Biochemist: One acid stands out on this target: an aspartate in a loop, beside a surface made largely of greasy and aromatic side chains. The target is the ImmA/IrrE family metallo-endopeptidase from Pseudoclavibacter alba, possibly a single domain of it, and the binder is a nanobody. Here are the two chains, each numbered sequentially from its first residue.
Target: MFDPHCEAHRQHIHLSYIRGLPFRGLWMPDVHTIYLRHGMSWVEERCTLAHELGHAHYGHRDQSPKNERQADEWAAAQLLGHVDYYPADITVADFCHEHDVTPRILLAHLRTRKAS
Starting nanobody: QVQLVESGGGLVQAGGTLKLSCAASGSPIRIYIMAWYRQAPGKQRELVASIFTDGNANYADSVKGRFTISKDNAENTLYLRMNSLKPEDTAVYYCKAIRLRRGGYDSYWGQGTQVTVSS
How does the starting design meet that acid?

Structural biologist: The acid is the target's Asp30. The binder's Lys96, in CDR3, forms a salt bridge with it, and the side chain of framework Tyr37 hydrogen-bonds to its backbone. Around that, binder Ile33, Leu47 and Ser50 pack on target Val31, with Ile33 also reaching Met28 and Tyr35. CDR2 covers the strand from His14 to Ile18: Phe52 and Asp54 pack on Ile18, while Asn56 and Asn58 hydrogen-bond to Ser16. In CDR3, Ile98, Leu100 and Tyr105 lie over Met28. All of this is computed, structures and outcomes alike; nothing has been measured, and whether any of these designs binds is unknown.

Biochemist: Then let's compare each variant with the working design, meaning the best so far. The first carries three mutations: p.Ser50His in CDR2, and p.Leu100Phe and p.Tyr105Phe in CDR3. How does it do?

Structural biologist: It ranks far worse, so the starting design stays. Before the change, Ser50 packs on Val31, Leu100 on Leu26 and Met28, and Tyr105 on Met28, Pro29 and Arg61, with its side chain also hydrogen-bonding to the backbone of Trp27. The model finds no reliable placement for the variant, so its new contacts can't be read. Phenylalanine has no hydroxyl, so losing that hydrogen bond may contribute, but three mutations arrive together and none can be singled out.

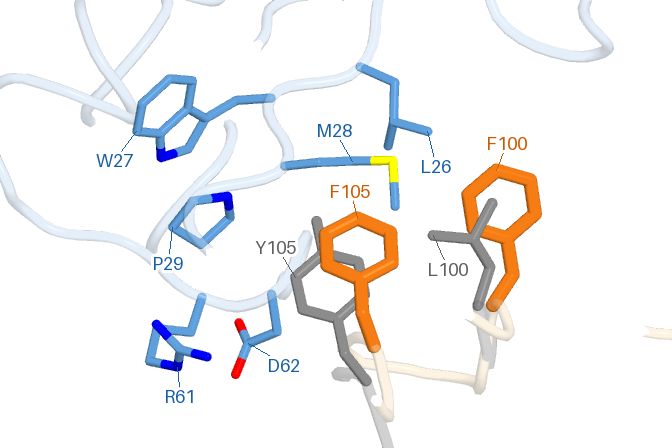
Close-up of p.Tyr105Phe and p.Leu100Phe, with the old side chains in gray, the new ones in orange, and target residues including Leu26, Trp27, Met28 and Arg61 in blue. Only one of the repeated predictions is pictured each time, with dashes for its possible hydrogen bonds; the description keeps to bonds found in a majority of the models.

Biochemist: Next is a single mutation in CDR2, p.Asn58Gln. It keeps the amide and adds one carbon. What happens?

Structural biologist: Far worse again, and the working design is unchanged. Asn58 packs on the target's His14 and hydrogen-bonds to Ser16. With glutamine, the predicted complex is no longer well defined. Since the chemical group is the same, the extra length is the likely problem.

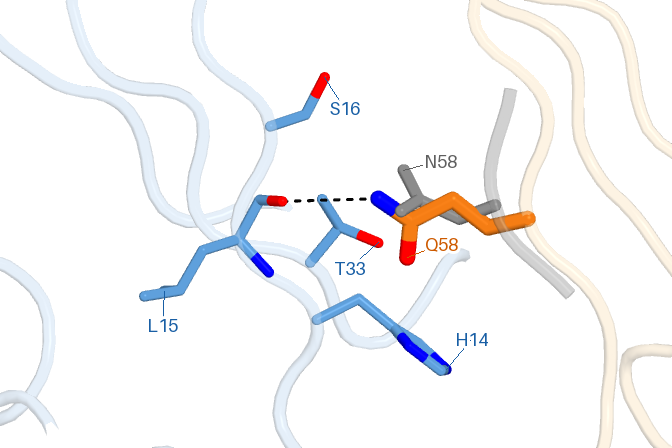
Close-up of p.Asn58Gln, with target residues His14, Leu15, Ser16 and Thr33.

Biochemist: What about p.Asp54Asn in CDR2 together with p.Tyr105Asp in CDR3?

Structural biologist: That pair also falls far below the working design and is dropped. Asp54 packs on Ile18, and Tyr105 has the contacts already described, on Met28, Pro29, Arg61 and the Trp27 backbone. The variant has no trustworthy modelled pose. Swapping a large aromatic ring for a small charged group probably suits the greasy patch around Met28 poorly, though the Asp54 change could share the blame.

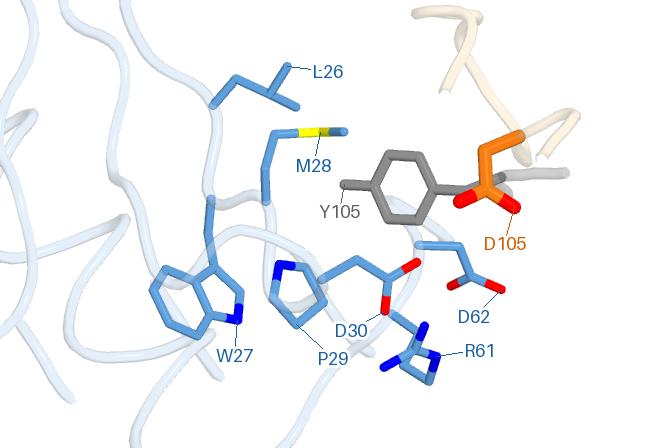
Close-up of p.Tyr105Asp, with target residues including Leu26, Trp27, Met28, Asp30 and Arg61.

Biochemist: Now p.Leu100Ile alone, in CDR3. The two side chains are isomers, differing only in where they branch. Does that matter?

Structural biologist: It ranks better, and Ile100 is carried forward. Leucine packs on Leu26 and Met28, and isoleucine packs on the same two residues. The contacts therefore don't explain the gain; the branching may simply fit this greasy surface a little better.

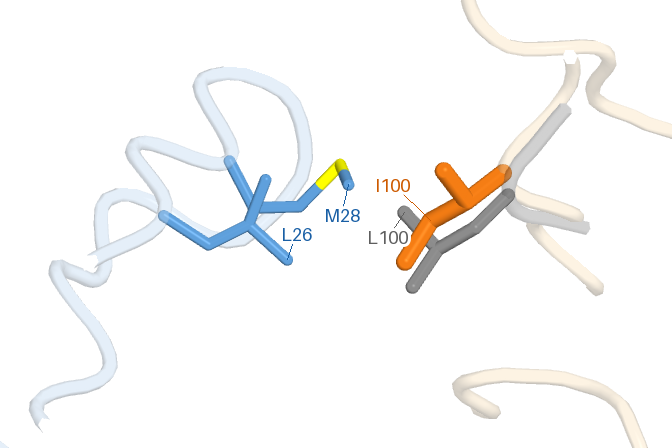
Close-up of p.Leu100Ile, with target residues Leu26 and Met28.

Biochemist: The next variant spreads three mutations over three loops: p.Pro28Gly in CDR1, p.Phe52Trp in CDR2 and p.Ser107Lys in CDR3.

Structural biologist: This one ranks better too, and all three mutations join the working design. Residue 28 has no steady contact with the target before or after. Trp52 keeps the packing of Phe52 on Ile18, Leu21 and Tyr35. Ser107 only grazes Asp30, whereas Lys107 packs on it and forms a salt bridge, despite sitting near the like-charged Arg61. There are losses as well: Asp54 no longer packs firmly on Ile18, and Tyr105 gives up Arg61 and its hydrogen bond to the Trp27 backbone. The new charge pairing with Asp30 is a plausible source of the gain, but the trio can't be separated.

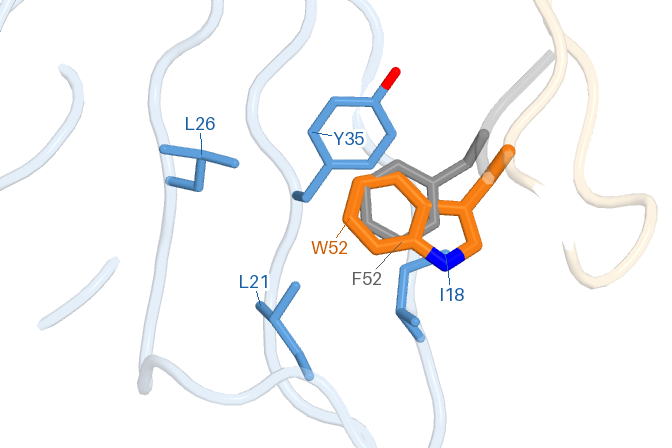
Close-up of p.Phe52Trp, with target residues Ile18, Leu21, Leu26 and Tyr35.

Biochemist: Consider p.Asp54Asn and p.Asn58Lys in CDR2, combined with p.Ile98Leu in CDR3.

Structural biologist: The combination ranks far worse, so none of it is kept. Asn58 still packs on His14 and bonds to Ser16, Ile98 packs on Met28 and Asp30, and Asp54 has only a marginal touch on Ile18. The variant's pose is too uncertain to show what replaces them. Lysine is longer than asparagine and charged, which may not suit the spot beside Ser16, but the other two mutations could matter as well.

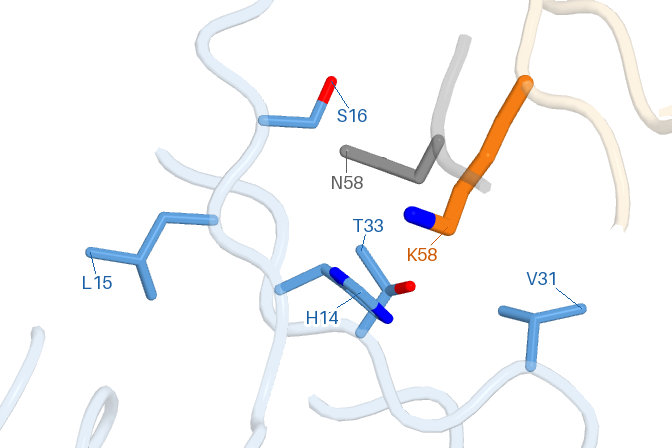
Close-up of p.Asn58Lys, with target residues including His14, Ser16, Val31 and Thr33.

Biochemist: Then p.Tyr32Asn in CDR1 with p.Tyr59Phe in CDR2. One ring is lost, and the other sheds its hydroxyl.

Structural biologist: The pair ranks better, and both mutations are adopted. Residue 32 makes no lasting contact with the target in either version, and residue 59 only brushes His14, as tyrosine or as phenylalanine. Nothing at the interface accounts for the improvement, and it can't be assigned to either mutation.

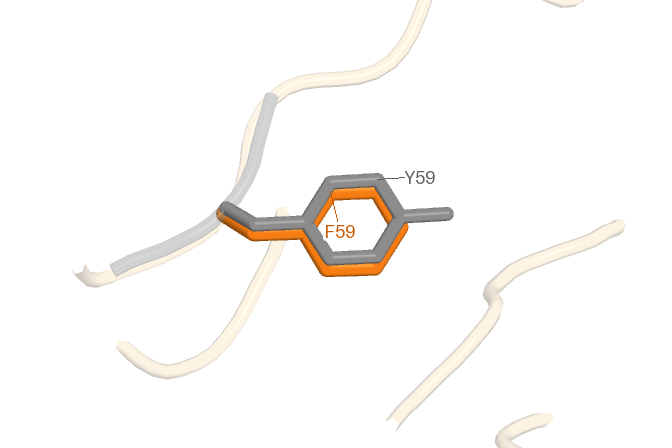
Close-up of p.Tyr59Phe, with no target residue near enough to be drawn.

Biochemist: Back to position 58, with p.Asn58Gly on its own. That removes the side chain altogether.

Structural biologist: It drops far below the working design, and Asn58 stays. Glycine is left with a marginal touch on His14, and the hydrogen bond to Ser16 is gone. Neighbouring Asn56 loses its own bond to Ser16 as well. Without a side chain, position 58 probably can't help hold this polar point on the strand.

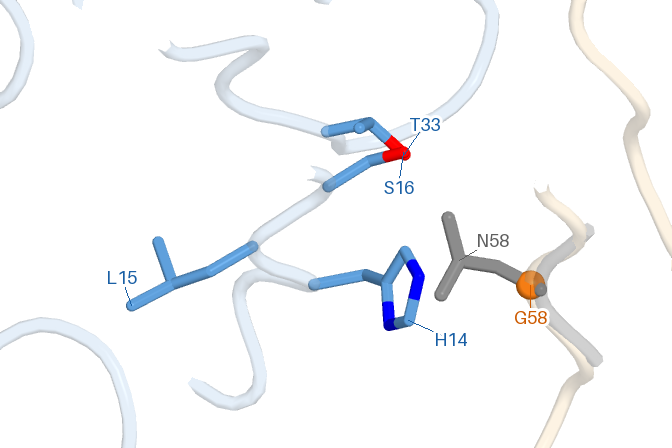
Close-up of p.Asn58Gly, with target residues His14, Leu15, Ser16 and Thr33.

Biochemist: And p.Asn58Tyr, which puts a large aromatic ring there instead?

Structural biologist: That is far worse as well, and it isn't kept. Tyr58 still packs on His14 but lacks the bond to Ser16. Asn56 shifts too, trading its bond to Ser16 for one to the backbone of Tyr17. The ring is probably too big to sit as asparagine does, so packing on His14 survives while the pairing with Ser16 is lost.

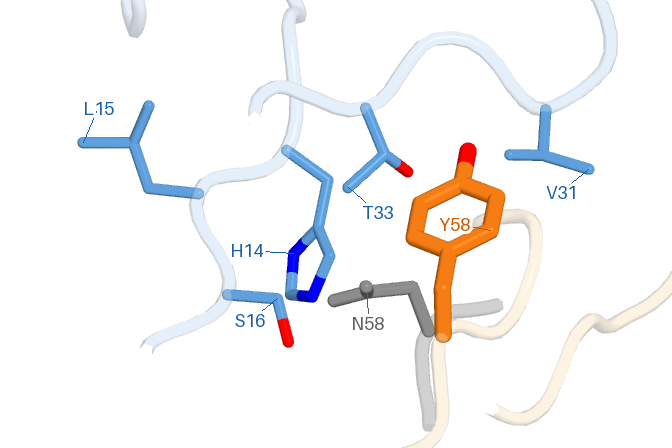
Close-up of p.Asn58Tyr, with target residues including His14, Ser16, Val31 and Thr33.

Biochemist: The next variant joins p.Ile33Glu in CDR1 to p.Tyr105Gln in CDR3.

Structural biologist: It ranks far worse, leaving the working design as it was. Ile33 packs on Met28, Val31 and Tyr35, and Tyr105 now packs on Leu26 and Met28. No dependable pose emerges for the variant. Placing a negative charge among those mostly greasy residues is a likely cause, though the loss of the tyrosine ring may add to it.

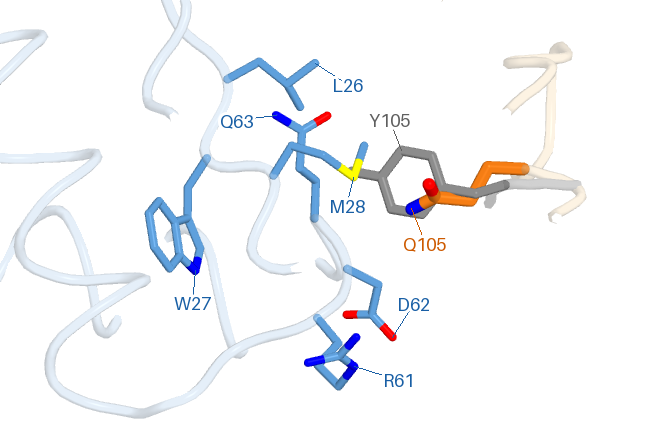
Close-up of p.Tyr105Gln, with the variant laid onto the earlier design's pose and target residues including Leu26, Trp27, Met28 and Arg61.

Biochemist: What does p.Phe59Ala do? It trims the CDR2 ring down to a methyl group.

Structural biologist: It ranks about level with the working design, so Phe59 is retained. Both side chains only skim His14. With so little contact to lose, even a large cut in size seems to cost nothing noticeable.

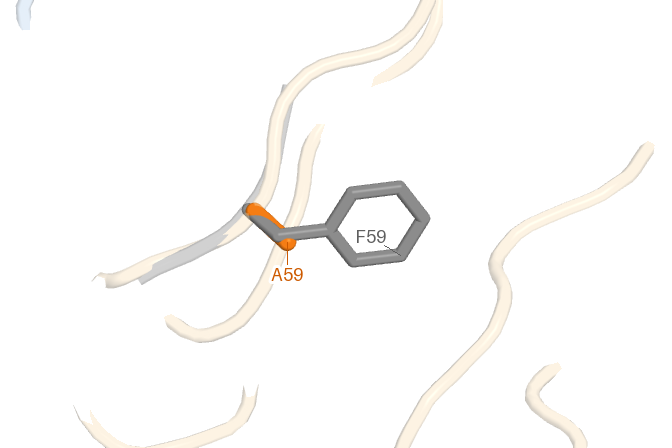
Close-up of p.Phe59Ala, with no target residue near enough to be drawn.

Biochemist: Two tyrosines now enter CDR2 together, p.Ser50Tyr and p.Trp52Tyr.

Structural biologist: The result is far worse, and neither is taken up. Ser50 packs on Val31, and Trp52 on Ile18, Leu21 and Tyr35. The prediction can't settle where the variant sits. Tyrosine is much bulkier than serine, so crowding at position 50 is one possible reason, but the change at 52 can't be excluded.

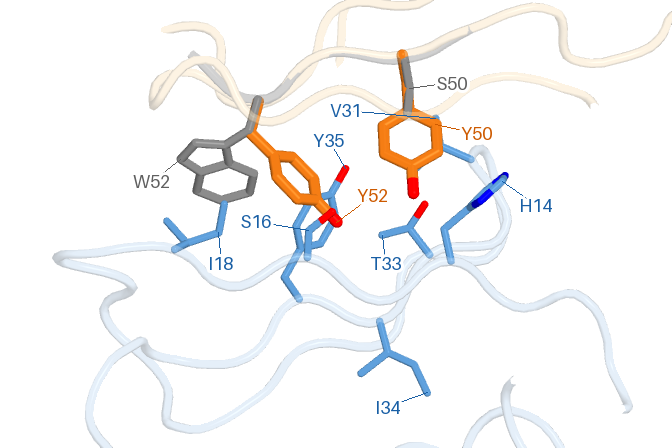
Close-up of p.Trp52Tyr and p.Ser50Tyr, with the variant laid onto the earlier design's pose and target residues including Ile18, Val31 and Tyr35.

Biochemist: How about p.Ile33Met and p.Ala35Ile in CDR1, with p.Asp54Tyr in CDR2?

Structural biologist: Far worse once more, so the working design stands. Ile33 has its usual packing on Met28, Val31 and Tyr35, while Ala35 lightly meets Val31 and Asp54 lightly meets Ile18 and Arg19. The variant's modelled pose is unreliable. All three replacements are larger than what they replace or differently shaped, so a poorer fit is plausible, with no way to say which one is at fault.

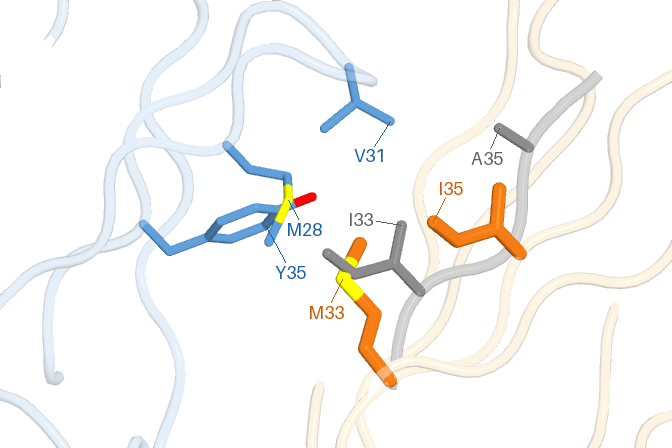
Close-up of p.Ile33Met and p.Ala35Ile, with target residues Met28, Val31 and Tyr35.

Biochemist: Take position 33 by itself, then: p.Ile33Ala, still apolar but much smaller.

Structural biologist: It ranks far worse, and Ile33 remains. Isoleucine's packing on Met28, Val31 and Tyr35 has no clear successor, because the complex isn't confidently modelled. Alanine is probably too small to fill the space among those three residues.

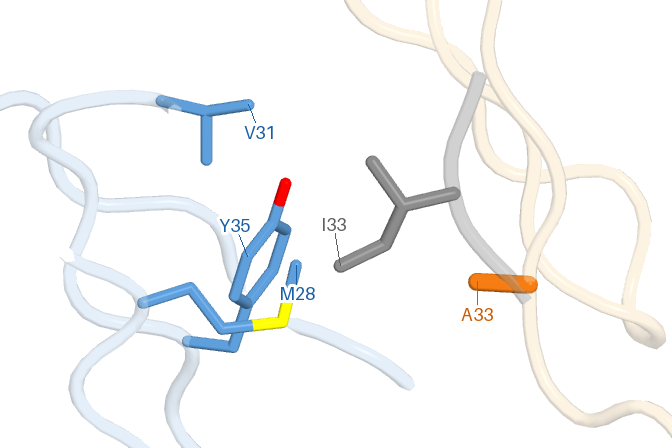
Close-up of p.Ile33Ala, with target residues Met28, Val31 and Tyr35.

Biochemist: And p.Ile33Thr? Threonine is also branched, but it carries a hydroxyl.

Structural biologist: Also far worse, and not carried forward. Here the contacts can be read. Thr33 still packs on Met28 and Val31, and it exchanges packing on Tyr35 for a hydrogen bond to it. Ile100 even gains packing on Met28. A polar group seems a poor substitute for greasy surface here, even when it finds a partner.

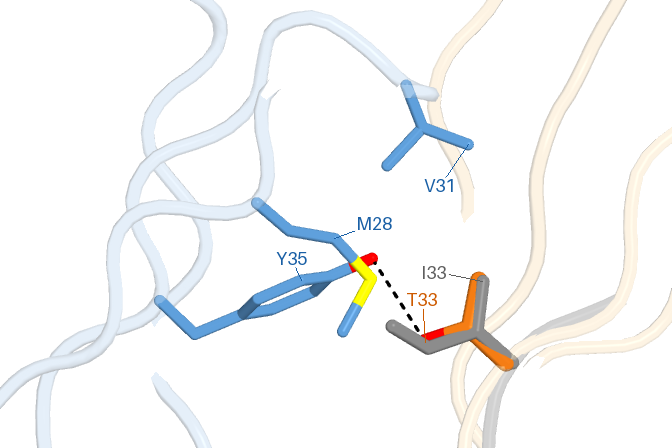
Close-up of p.Ile33Thr, with target residues Met28, Val31 and Tyr35.

Biochemist: Next, p.Ile33Pro and p.Ala35Val in CDR1 go in with p.Phe59Leu in CDR2.

Structural biologist: This variant ranks far worse and is set aside. Pro33 keeps Met28 and Tyr35 but loses Val31, which Val35 now packs on instead. Leu59 merely grazes His14, as Phe59 does. Ile100 picks up Met28, while Ile98 lets go of Asp30. Proline's rigid ring may disturb the loop, but that is a guess, since three mutations move at once.

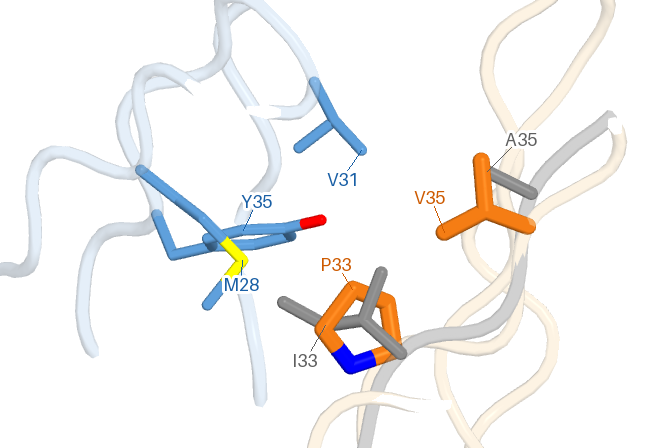
Close-up of p.Ile33Pro and p.Ala35Val, with target residues Met28, Val31 and Tyr35.

Biochemist: Now p.Asp54Leu in CDR2 with p.Lys96Arg in CDR3, which keeps the positive charge.

Structural biologist: It ranks worse, though not by the widest margin, and the working design holds. Arg96 preserves the salt bridge with Asp30. Leu54 has no steady contact, where Asp54 had slight ones with Ile18 and Arg19, and Asn56 loses its hydrogen bond to Ser16. That lost bond may explain the drop, but the two mutations aren't separated.

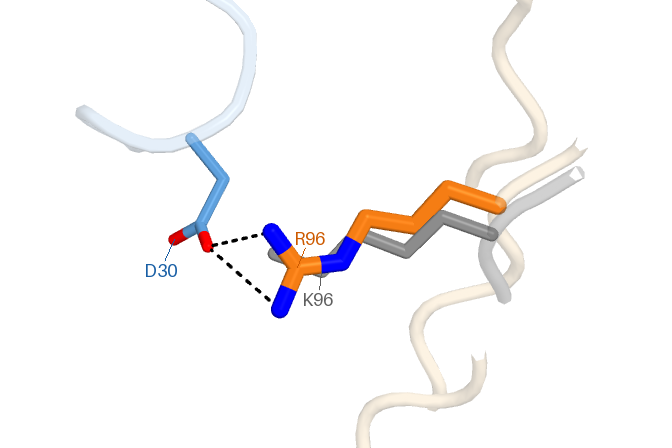
Close-up of p.Lys96Arg, with target residue Asp30.

Biochemist: And a variant with p.Ala35Val in CDR1, plus p.Tyr105Arg and p.Lys107Arg in CDR3?

Structural biologist: It comes out about even with the working design, so the mutations aren't adopted. Val35 packs on Val31, but Ile33 loses that residue. Arg105 keeps Met28 and gives up Leu26, which Trp52 picks up. Arg107 repeats what Lys107 does: packing and a salt bridge with Asp30, close to Arg61. The gains and losses seem to offset each other.

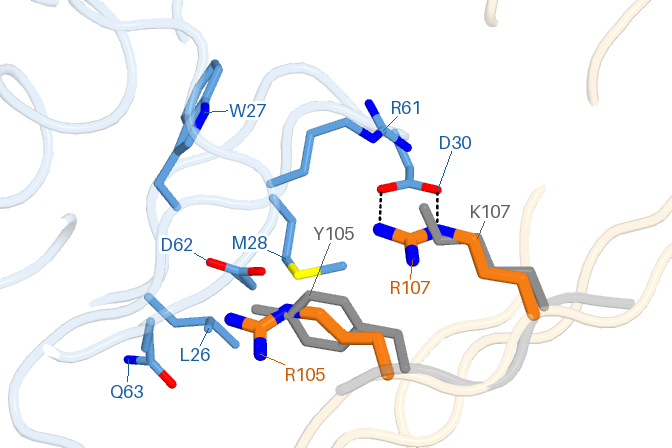
Close-up of p.Tyr105Arg and p.Lys107Arg, with target residues including Leu26, Met28, Asp30 and Arg61.

Biochemist: Which design is the best overall, then?

Structural biologist: It is the starting nanobody with p.Pro28Gly, p.Tyr32Asn, p.Phe52Trp, p.Tyr59Phe, p.Leu100Ile and p.Ser107Lys. It ranks far better than the start, and its interface is confidently predicted.
Final nanobody: QVQLVESGGGLVQAGGTLKLSCAASGSGIRINIMAWYRQAPGKQRELVASIWTDGNANFADSVKGRFTISKDNAENTLYLRMNSLKPEDTAVYYCKAIRIRRGGYDKYWGQGTQVTVSS

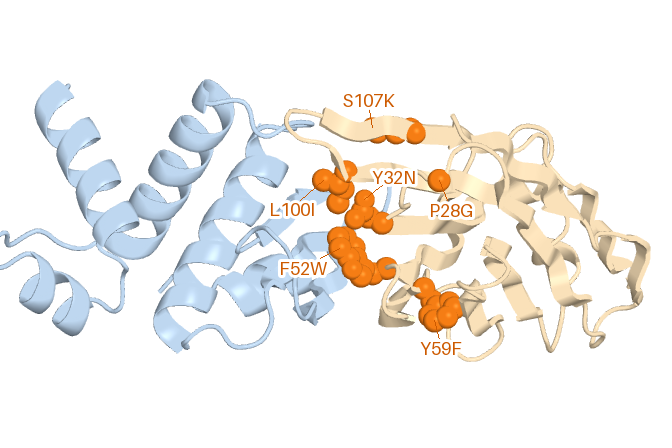
The whole final complex, with the target in pale blue, the binder in pale orange, and the side chains that differ from the start as orange spheres.

Biochemist: So what does this target want from a binder?

Structural biologist: The predictions favor three things. First, a greasy centre. Isoleucine at 33 packs on Met28, Val31 and Tyr35, and every replacement tried there ranks far worse; alanine and threonine show this on their own. Isoleucine is favored over leucine at 100. Tryptophan at 52 covers Ile18, Leu21 and Tyr35 in the best design, though it arrived in company. Small Ser50 suits Val31, and both variants with a bulkier residue there fail, always alongside other changes.

Second, a precise polar contact on the strand. Asn58 packs on His14 and bonds to Ser16, and glutamine, glycine and tyrosine each rank far worse alone. Avoid making that side chain longer, bulkier or absent, and protect Asn56, which shares Ser16.

Third, positive charge facing Asp30. Lys96 and Lys107 both pair with it. Arginine keeps either salt bridge, but neither arginine-bearing variant ranks higher.

Some positions remain less certain. Tyr105 packs on Leu26 and Met28, and phenylalanine, aspartate and glutamine all appear in variants that rank far worse, yet arginine appears in one that holds level. Changes at Asp54 never appear in a better variant, but they never come alone. Position 59 looks tolerant, since alanine there changes little. The predictions favor leaving the greasy centre and Asn58 alone, and exploring the edges instead.